Mutating a minibinder against a SnoaL-like domain protein

The starting design is a 67-residue minibinder, a helix plus four strands, that lies against a SnoaL-like domain-containing protein from Streptosporangiaceae. Every structure and outcome here is a computed prediction, and none comes from an assay.

Target sequence: MRMPDARRLKQRLHDAFNRHDLDEVIQCHSQDAVLVTPAGVAEGHEQIASYYEDLFRGFPDMCMTVWHTILCADPAVTEWLLTGTHTGPFLLPGGQVLEATGRQVALSGTSTCSVGNDKIISHRIYLDQLELYTQLGGRLVFDEQPSPGERRAED

Starting binder sequence: SKAEKILKKAKELPKDEDEDDFEKNYLKYNGKKFYAYGSAKDDDGDIYIIYVAVDDDKRRILVIIFN

Here is the predicted structure of the unmutated complex.
Amino acid sequence: MRMPDARRLKQRLHDAFNRHDLDEVIQCHSQDAVLVTPAGVAEGHEQIASYYEDLFRGFPDMCMTVWHTILCADPAVTEWLLTGTHTGPFLLPGGQVLEATGRQVALSGTSTCSVGNDKIISHRIYLDQLELYTQLGGRLVFDEQPSPGERRAED
Amino acid sequence: SKAEKILKKAKELPKDEDEDDFEKNYLKYNGKKFYAYGSAKDDDGDIYIIYVAVDDDKRRILVIIFN
């Protein structure tokens, strides 16, 4: 039996993700693994489980399609498309919940995995969270103001 | 409106506040990172997410509104 490398573990993780098999997703990770995403940092199995569980709950049909696997040993690097339909509750920063909108999402991204002792120890996900919100029906309102420390009374 | 009140409160954030960027929810917009400040729901059921840029001498605020 050959020792798994980062690419093999990343493939195992992708397969488990697409089955929504939370236990297998967690088992791919070391006890001290760190997951870094635009939504925040999750350290250890409990926090990592919460991240994936929230995704699966909000998007019960969520699926990752790998477009490219970069030919390197460690870290493993893939480019992919994440698709799903927002048919469950989705937790927002600050504690509000976005109830099912029925909207479909398609988000391209990249991620890297480093491996130690046959487990993922570091996983970094790069995707555009603003694109996610807009696909879910969010409208951007942007307000650019001078810093409060400015001492001018000009309009 | 609720968004205007939330924007007003977000403008009062200290601009030199020490932040741990690796642990915070963020968006990228116009070449800058905006970090999640909070969210709220108004009486009409609209949900707002507030993001702020806490760098330099300028404060920039994003609001994402779900109707």
């Amino acid at each position: 039996m050959r020792m798994p490398d980062a690419r093999r573990l990343k493939q195992r993780l992708h397969d488990a993700f697409n089955r929504h098999d939370l236990d297998e997703v967690i088992q791919c990770h070391s006890q001290d693994a760190v997951l870094v995403t635009p939504a925040g940092v999750a350290e250890g199995h409990e926090q990592i489980a919460s991240y994936y569980e929230d995704l699966f709950r909000g998007f019960p049909d969520m699926c990752m399609t790998v477009w490219h696997t970069i030919l390197c040993a460690d870290p493993a690097v893939t480019e992919w498309l994440l698709t799903g339909t927002h048919t469950g509750p989705f937790l927002l920063p600050g504690g509000q919940v976005l109830e099912a909108t029925g909207r479909q999402v398609a988000l391209s991204g990249t991620s890297t995995c480093s491996v130690g002792n046959d487990k993922i120890i570091s996983h970094r996900i790069y995707l555009d969270q603003l694109e996610l919100y807009t696909q879910l029906g969010g409208r951007l309102v942007f307000d650019e103001q001078p810093s409060p420390g400015e001492r001018r009374a000009e309009d | 409106s609720k968004a205007e009140k939330i924007l007003k409160k977000a403008k009062e954030l200290p601009k030199d506040e020490d932040e741990d960027d690796f642990e915070k929810n963020y968006l990228k917009y116009n070449g800058k990172k905006f970090y999640a400040y909070g969210s709220a729901k108004d009486d009409d059921g609209d949900i707002y997410i507030i993001y702020v840029a806490v760098d330099d001498d300028k404060r920039r605020i994003l609001v994402i509104i779900f109707n």

The binder's fourth strand pairs, backbone to backbone, with the target stretch from R139 to D143. Binder L27, I49, Y51, I64 and F66 gather around Y133 on a target helix, while binder Y29, F34 and L62 cover target F142. Binder S39 hydrogen bonds to the target loop following P93, and binder Y26 to the backbone of target P38. Each round puts mutations into the best design so far and is compared with it.

Round 1. The mutations are Y29F, A36L and I64R. Binder Y29 rests on target L140 and F142, A36 on target P93, and I64 on target Y133, G138 and L140. The model reports greatly impaired binding, with no reliable placement of the binder. A charged arginine in a greasy site is a plausible cause, though leucine could also crowd the proline.

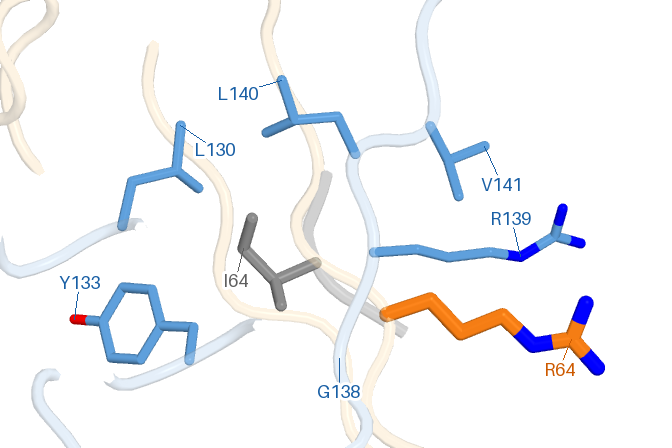
I64R near target Y133, G138 and L140, with the old side chain gray, the new one orange and target residues blue. The close-ups each come from a single predicted structure, whose polar contacts are dashed; the text follows the consensus of the predictions, so the two can differ.

Round 2. Y51E and I64V alter two residues that lean on target Y133, with binder Y51 also hydrogen bonding to it. The pair weakens predicted binding. Valine keeps the isoleucine's partners, but glutamate only grazes the target ring, and binder N25 loses its hold on target A39, P93 and Q129. Losing the aromatic contact probably contributes.

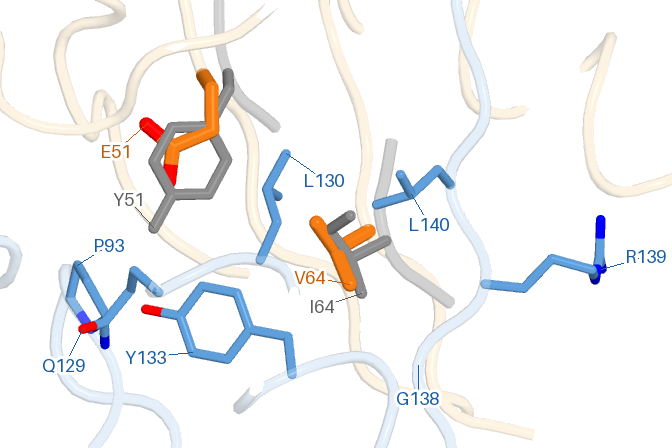
I64V and Y51E near target Q129, Y133 and L140.

Round 3. Next come Y26N, L27I and K41L. Binder Y26 lies on target P38 and uses its backbone to bond to target P38 and Q129. Binder L27 touches target Q129, L130 and Y133, and K41 brushes target Q96. Predicted binding seems about level with the best design so far, which stays in place. Asparagine keeps both backbone bonds and isoleucine keeps all three partners, so the ring at 26 looks dispensable in this combination.

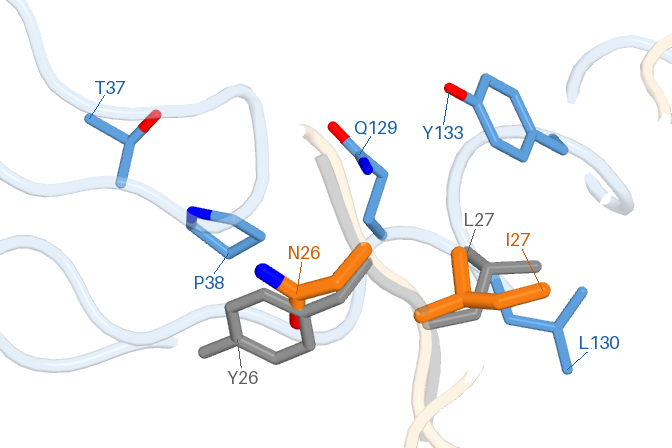
L27I and Y26N near target P38, Q129, L130 and Y133.

Round 4. K24R changes a binder residue that skims target P38 and G40, and I64T changes the one seated against target Y133, G138 and L140. With both applied, binding is predicted to be reduced. Arginine stays as peripheral as lysine, while threonine retains only target Y133 and the contacts of binder I65 and F66 thin out. A smaller, more polar side chain likely fills this hydrophobic spot poorly.

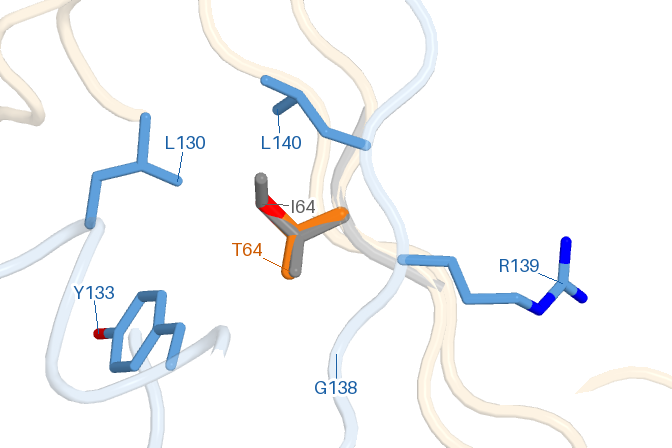
I64T near target Y133, G138 and L140.

Round 5. This round combines Y26M, R60D and I61K. Binder Y26 holds target P38, R60 lies on target F142, and I61 makes a backbone bond to target D143. The model gives impaired binding. All three replacements make only glancing contact, and the backbone bonds at 26 and 61 disappear. Aspartate near the acidic target D143 may be unwelcome, but the interface loosens in two places, so no single cause stands out.

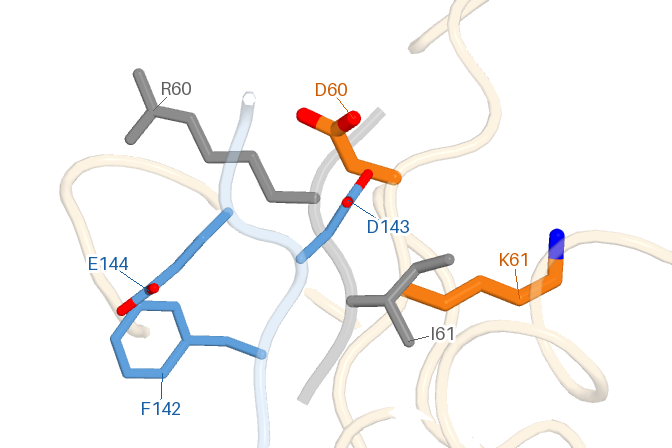
R60D and I61K near target F142, D143 and E144.

Round 6. K11R and I64L are both conservative mutations, one at the binder's salt bridge to target D143 and one at its contact with target Y133, G138 and L140. Together they weaken computed binding. The salt bridge survives and leucine reaches the same three residues, yet binder Y26 lets go of target P38 and binder N25 loses its bond to target Q129. The local contacts do not explain these distant losses.

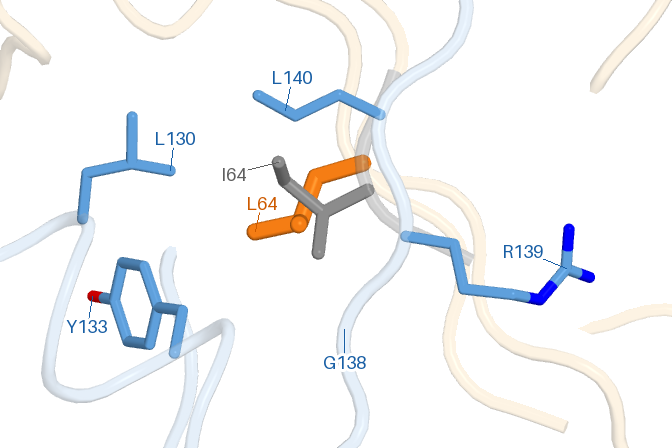
I64L near target Y133, G138 and L140.

Round 7. The mutations are S39Q, Y51L and K58Q. Binder S39 bonds to the backbone of target P93, G94 and Q96, Y51 bonds to target Y133, and K58 has no lasting contact. Predicted binding seems far lower than for the best design so far, and the model finds no convincing pose. Glutamine may be too long to bond where serine does, and leucine has no hydroxyl to offer the target tyrosine.

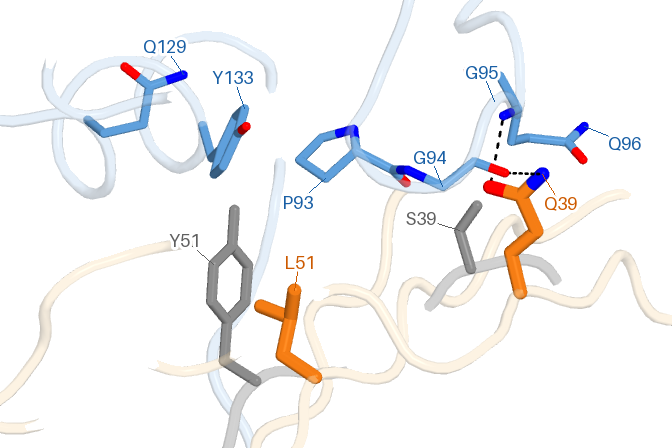
S39Q and Y51L near target P93, G94, Q96 and Y133.

Round 8. L7K, Y51G and F66L go in together. Binder L7 touches target D143, Y51 touches target Y133, and F66 spans target L98, Y133 and L136 to G138. Binding is predicted to be sharply reduced, with the binder's position left uncertain. Removing two aromatic rings from around target Y133 presumably leaves that patch underfilled, although the lysine may contribute too.

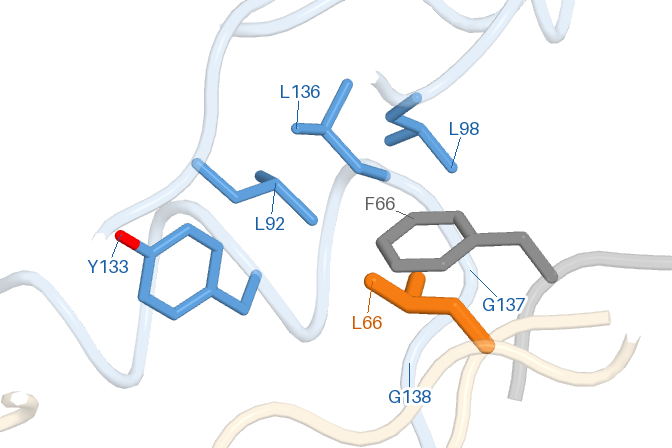
F66L near target L98, Y133 and L136.

Round 9. Here the mutations are Y26M, L27N and K41R, at the binder's contact with target P38, its contact with target Q129, L130 and Y133, and its faint touch on target Q96. The model reports severely impaired binding. The binder shifts, positions 26 and 27 lose steady contact, and the arginine finds the backbone of target V97. Since isoleucine is tolerated at 27 in round 3, polarity there may be the problem, but Y26M also features in the weaker design of round 5.

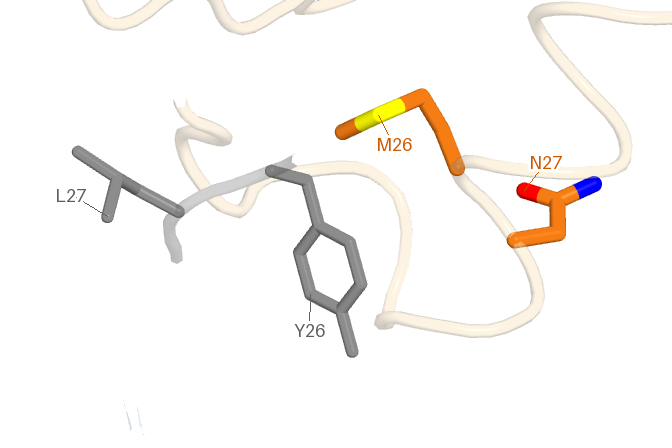
Y26M and L27N, with the old binder laid onto the new pose and no target residue close enough to draw.

Round 10. L27G, S39V and N67L replace binder residues that pack against the target's Y133 helix, bond to its P93 loop and bond to its R139, respectively. The set greatly weakens predicted binding, and no trustworthy complex emerges. Glycine gives up the leucine's packing, and neither of the other new side chains can hydrogen bond, so any of the three could matter.

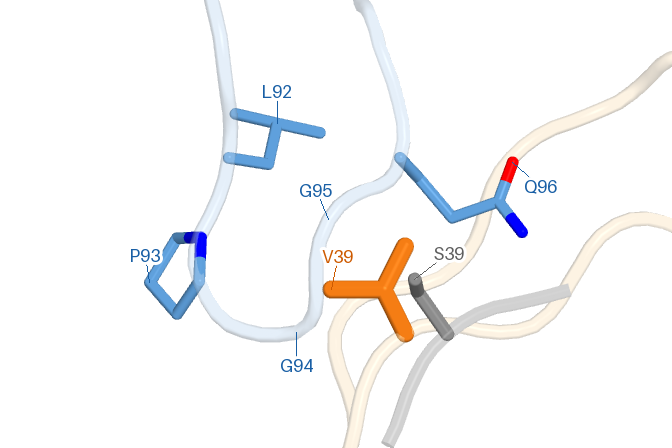
S39V near target P93, G94, G95 and Q96.

Round 11. The mutations are A3S, N25S and I61V. Binder A3 has no regular partner, N25 touches target A39 and P93 and bonds to target Q129, and I61 pairs with the backbone of target D143. Predicted binding seems higher than for the best design so far, and all three are carried forward. Binder S3 bonds to target R139 and touches target V141, while S25 keeps its packing and now bonds to the backbone of target P38. Binder E23 gains a backbone bond to target V41, though it also nears the like charge of target E43. These new bonds may outweigh those lost to target Q129 and D143, but no mutation can be credited alone.

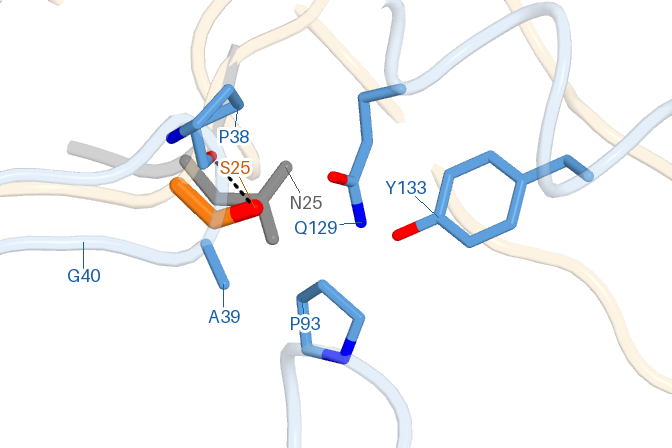
N25S near target P38, A39, P93 and Q129.

Round 12. E4D changes a binder helix residue with no steady target contact, and R60L changes one that now lies on target P146. With these applied, binding is predicted to be enhanced, and both join the best design so far. Aspartate also stays off the target, whereas leucine settles on target F142. Adding nonpolar surface against that ring is the likelier explanation, though the two are not tested separately.

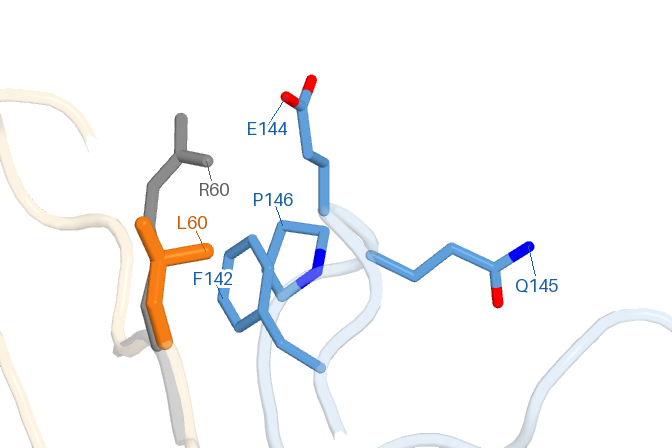
R60L near target F142 and P146.

Round 13. N30K and L62A come next. Binder N30 grazes target F142 and E144, and L62 sits on target L140 and F142. The model gives heavily impaired binding and cannot place the binder with confidence. Alanine is probably too short to cover the two hydrophobic target side chains, which would leave a gap beside the paired strands.

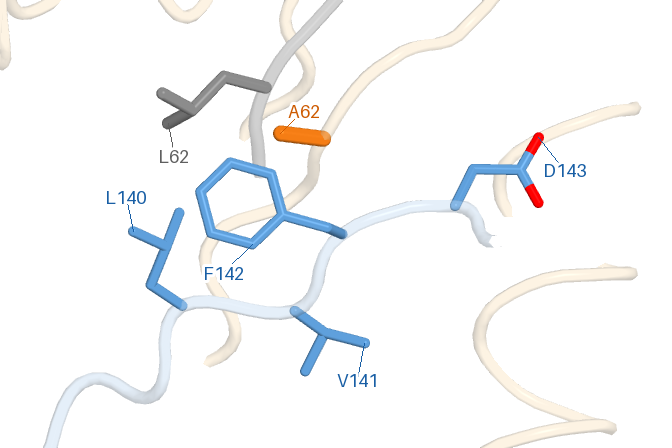
L62A near target L140 and F142.

Round 14. A36Q and A40L enlarge two binder alanines, the first resting on target P93 and the second just reaching target Q96. They markedly weaken predicted binding. Glutamine adds a bond to the backbone of target P93, but binder S39 loses its bonds to target P93 and Q96 and its packing on target G94. Leucine adds little contact. The longer residue at 36 may win one bond by displacing a better-fitted neighbor.

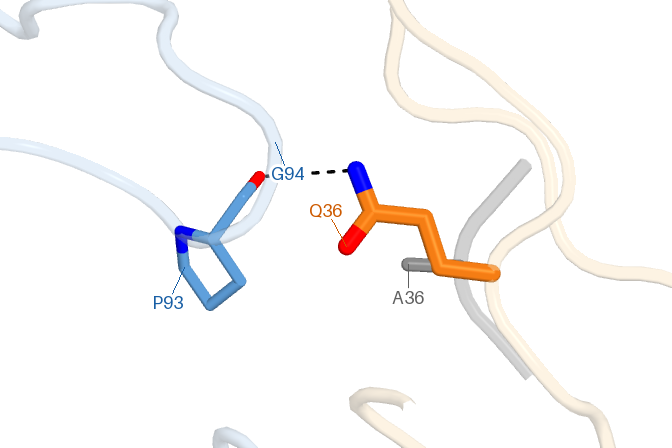
A36Q near target P93 and G94.

Round 15. A36Q, at the contact with target P93, is now paired with I49L, where the binder's isoleucine touches target L92, P93 and Y133. Predicted binding seems lower than for the best design so far. Leucine no longer reaches target P93, and glutamine again bonds to it while binder S39 loses the same contacts. Seeing that without A40L points to the glutamine as the disturbance.

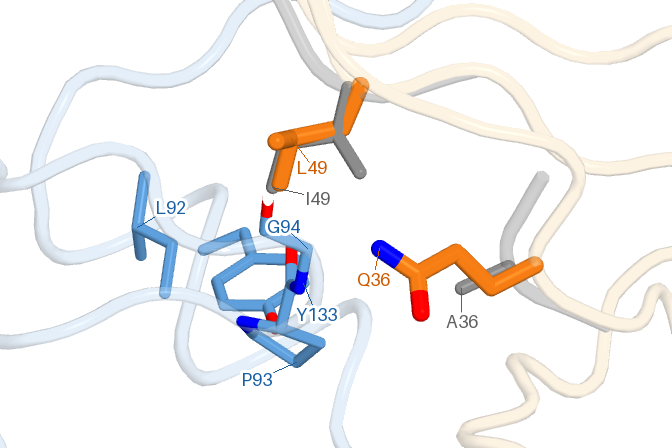
I49L and A36Q near target L92, P93 and Y133.

Round 16. N30K, A36Q and A40L are combined, at binder sites that skim target F142, rest on target P93 and skim target Q96. Binding is predicted to be reduced. Lysine packs on target F142, and binder S39 again loses part of its grip on the target loop. The drop is smaller than in round 14, which differs only by lacking N30K, so the lysine does not appear harmful here.

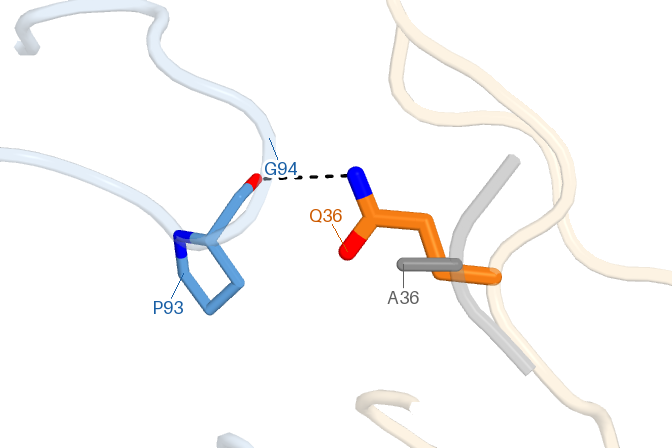
A36Q beside target P93 and G94.

Round 17. D4E reverts a binder position that sits off the target. It comes with N30K, at the fringe of target F142, and L62A, at the contact with target L140 and F142. The model reports greatly impaired binding, with no dependable pose. Given round 16, L62A is the stronger suspect both here and in round 13, although it never appears without the lysine.

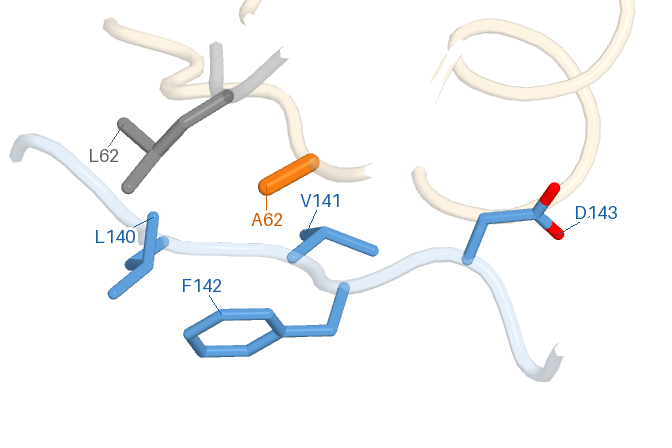
L62A beside target L140 and F142.

Round 18. The mutations are L27I and A36Q, with binder L27 currently on target Q129 and Y133 and A36 on target P93. The pair substantially weakens computed binding. Isoleucine trades target Y133 for L130, and glutamine touches the proline without bonding. Binder Y51 loses its bond to target Y133, E23 its bond to target V41, and S39 its packing on target G94. Glutamine is again suspect, but the tolerance of L27I in round 3 may not carry over to this design.

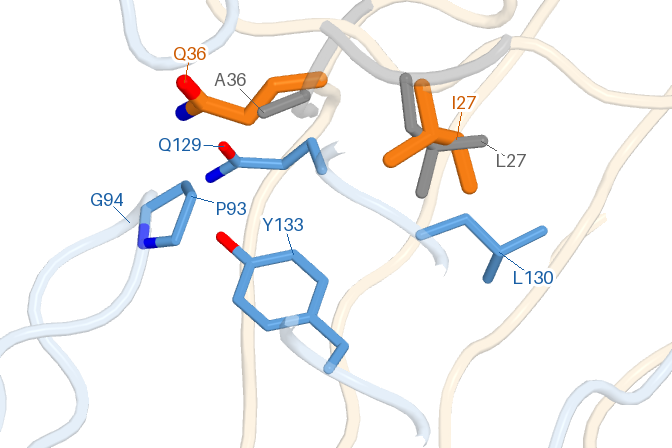
L27I and A36Q near target P93, Q129, L130 and Y133.

Round 19. S3L, K11S and S39I are tried together. Binder S3 touches target V141, K11 forms a salt bridge with target D143 and bonds to target Q145 and S147, and S39 bonds along the target backbone from P93 to Q96. Predicted binding seems far lower than for the best design so far. Leucine keeps the contact at 3, but serine at 11 merely touches target Q145, and isoleucine packs on the loop without bonding. New contacts elsewhere, including a salt bridge from binder K58 to target E144, apparently cannot replace those polar anchors.

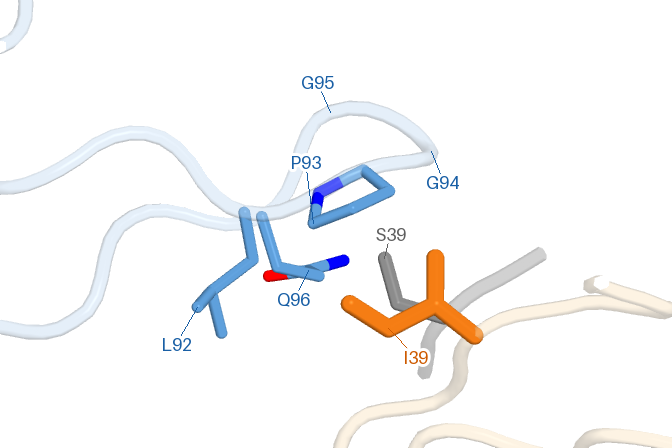
S39I near target L92, G94 and Q96.

The best design overall is the one from round 12, carrying A3S, E4D, N25S, R60L and I61V. It is predicted to bind better than the start, with a confidently modelled interface.

Final binder sequence: SKSDKILKKAKELPKDEDEDDFEKSYLKYNGKKFYAYGSAKDDDGDIYIIYVAVDDDKRLVLVIIFN

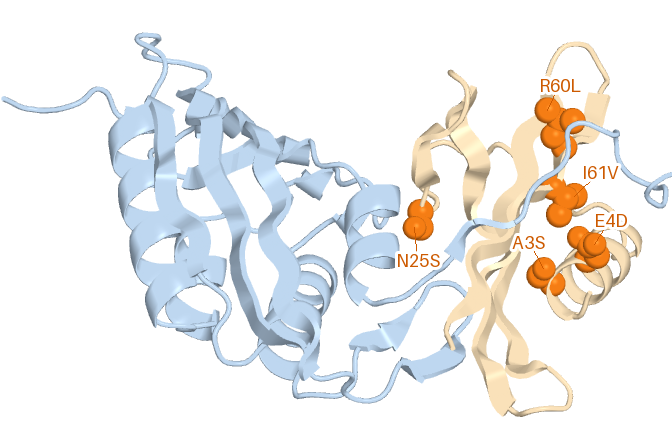
The whole final complex, with the target pale blue, the binder pale orange and side chains that differ from the start as orange spheres.

So what does this target want? The predictions favor a binder strand that pairs with target R139 and V141 through positions 65 and 63, with hydrophobic side chains alongside. Around target Y133, that means leucine at 27, isoleucine at 49 and 64, phenylalanine at 66 and a hydrogen-bonding tyrosine at 51. Over target F142, it means aromatic residues at 29 and 34 and leucines at 60 and 62.

At the edges, the predictions favor small residues that fit closely to the target backbone: alanine at 36 and serine at 39 for the P93 loop, and serine at 25 for P38. Lysine at binder position 11 complements target D143. The changes to avoid are added bulk at 36 or 39, shrinking 62, losing the tyrosine at 51, and polar or charged residues at 27 or 64. Since every round mixes mutations, these preferences are inferences, best supported where the same contacts are lost repeatedly.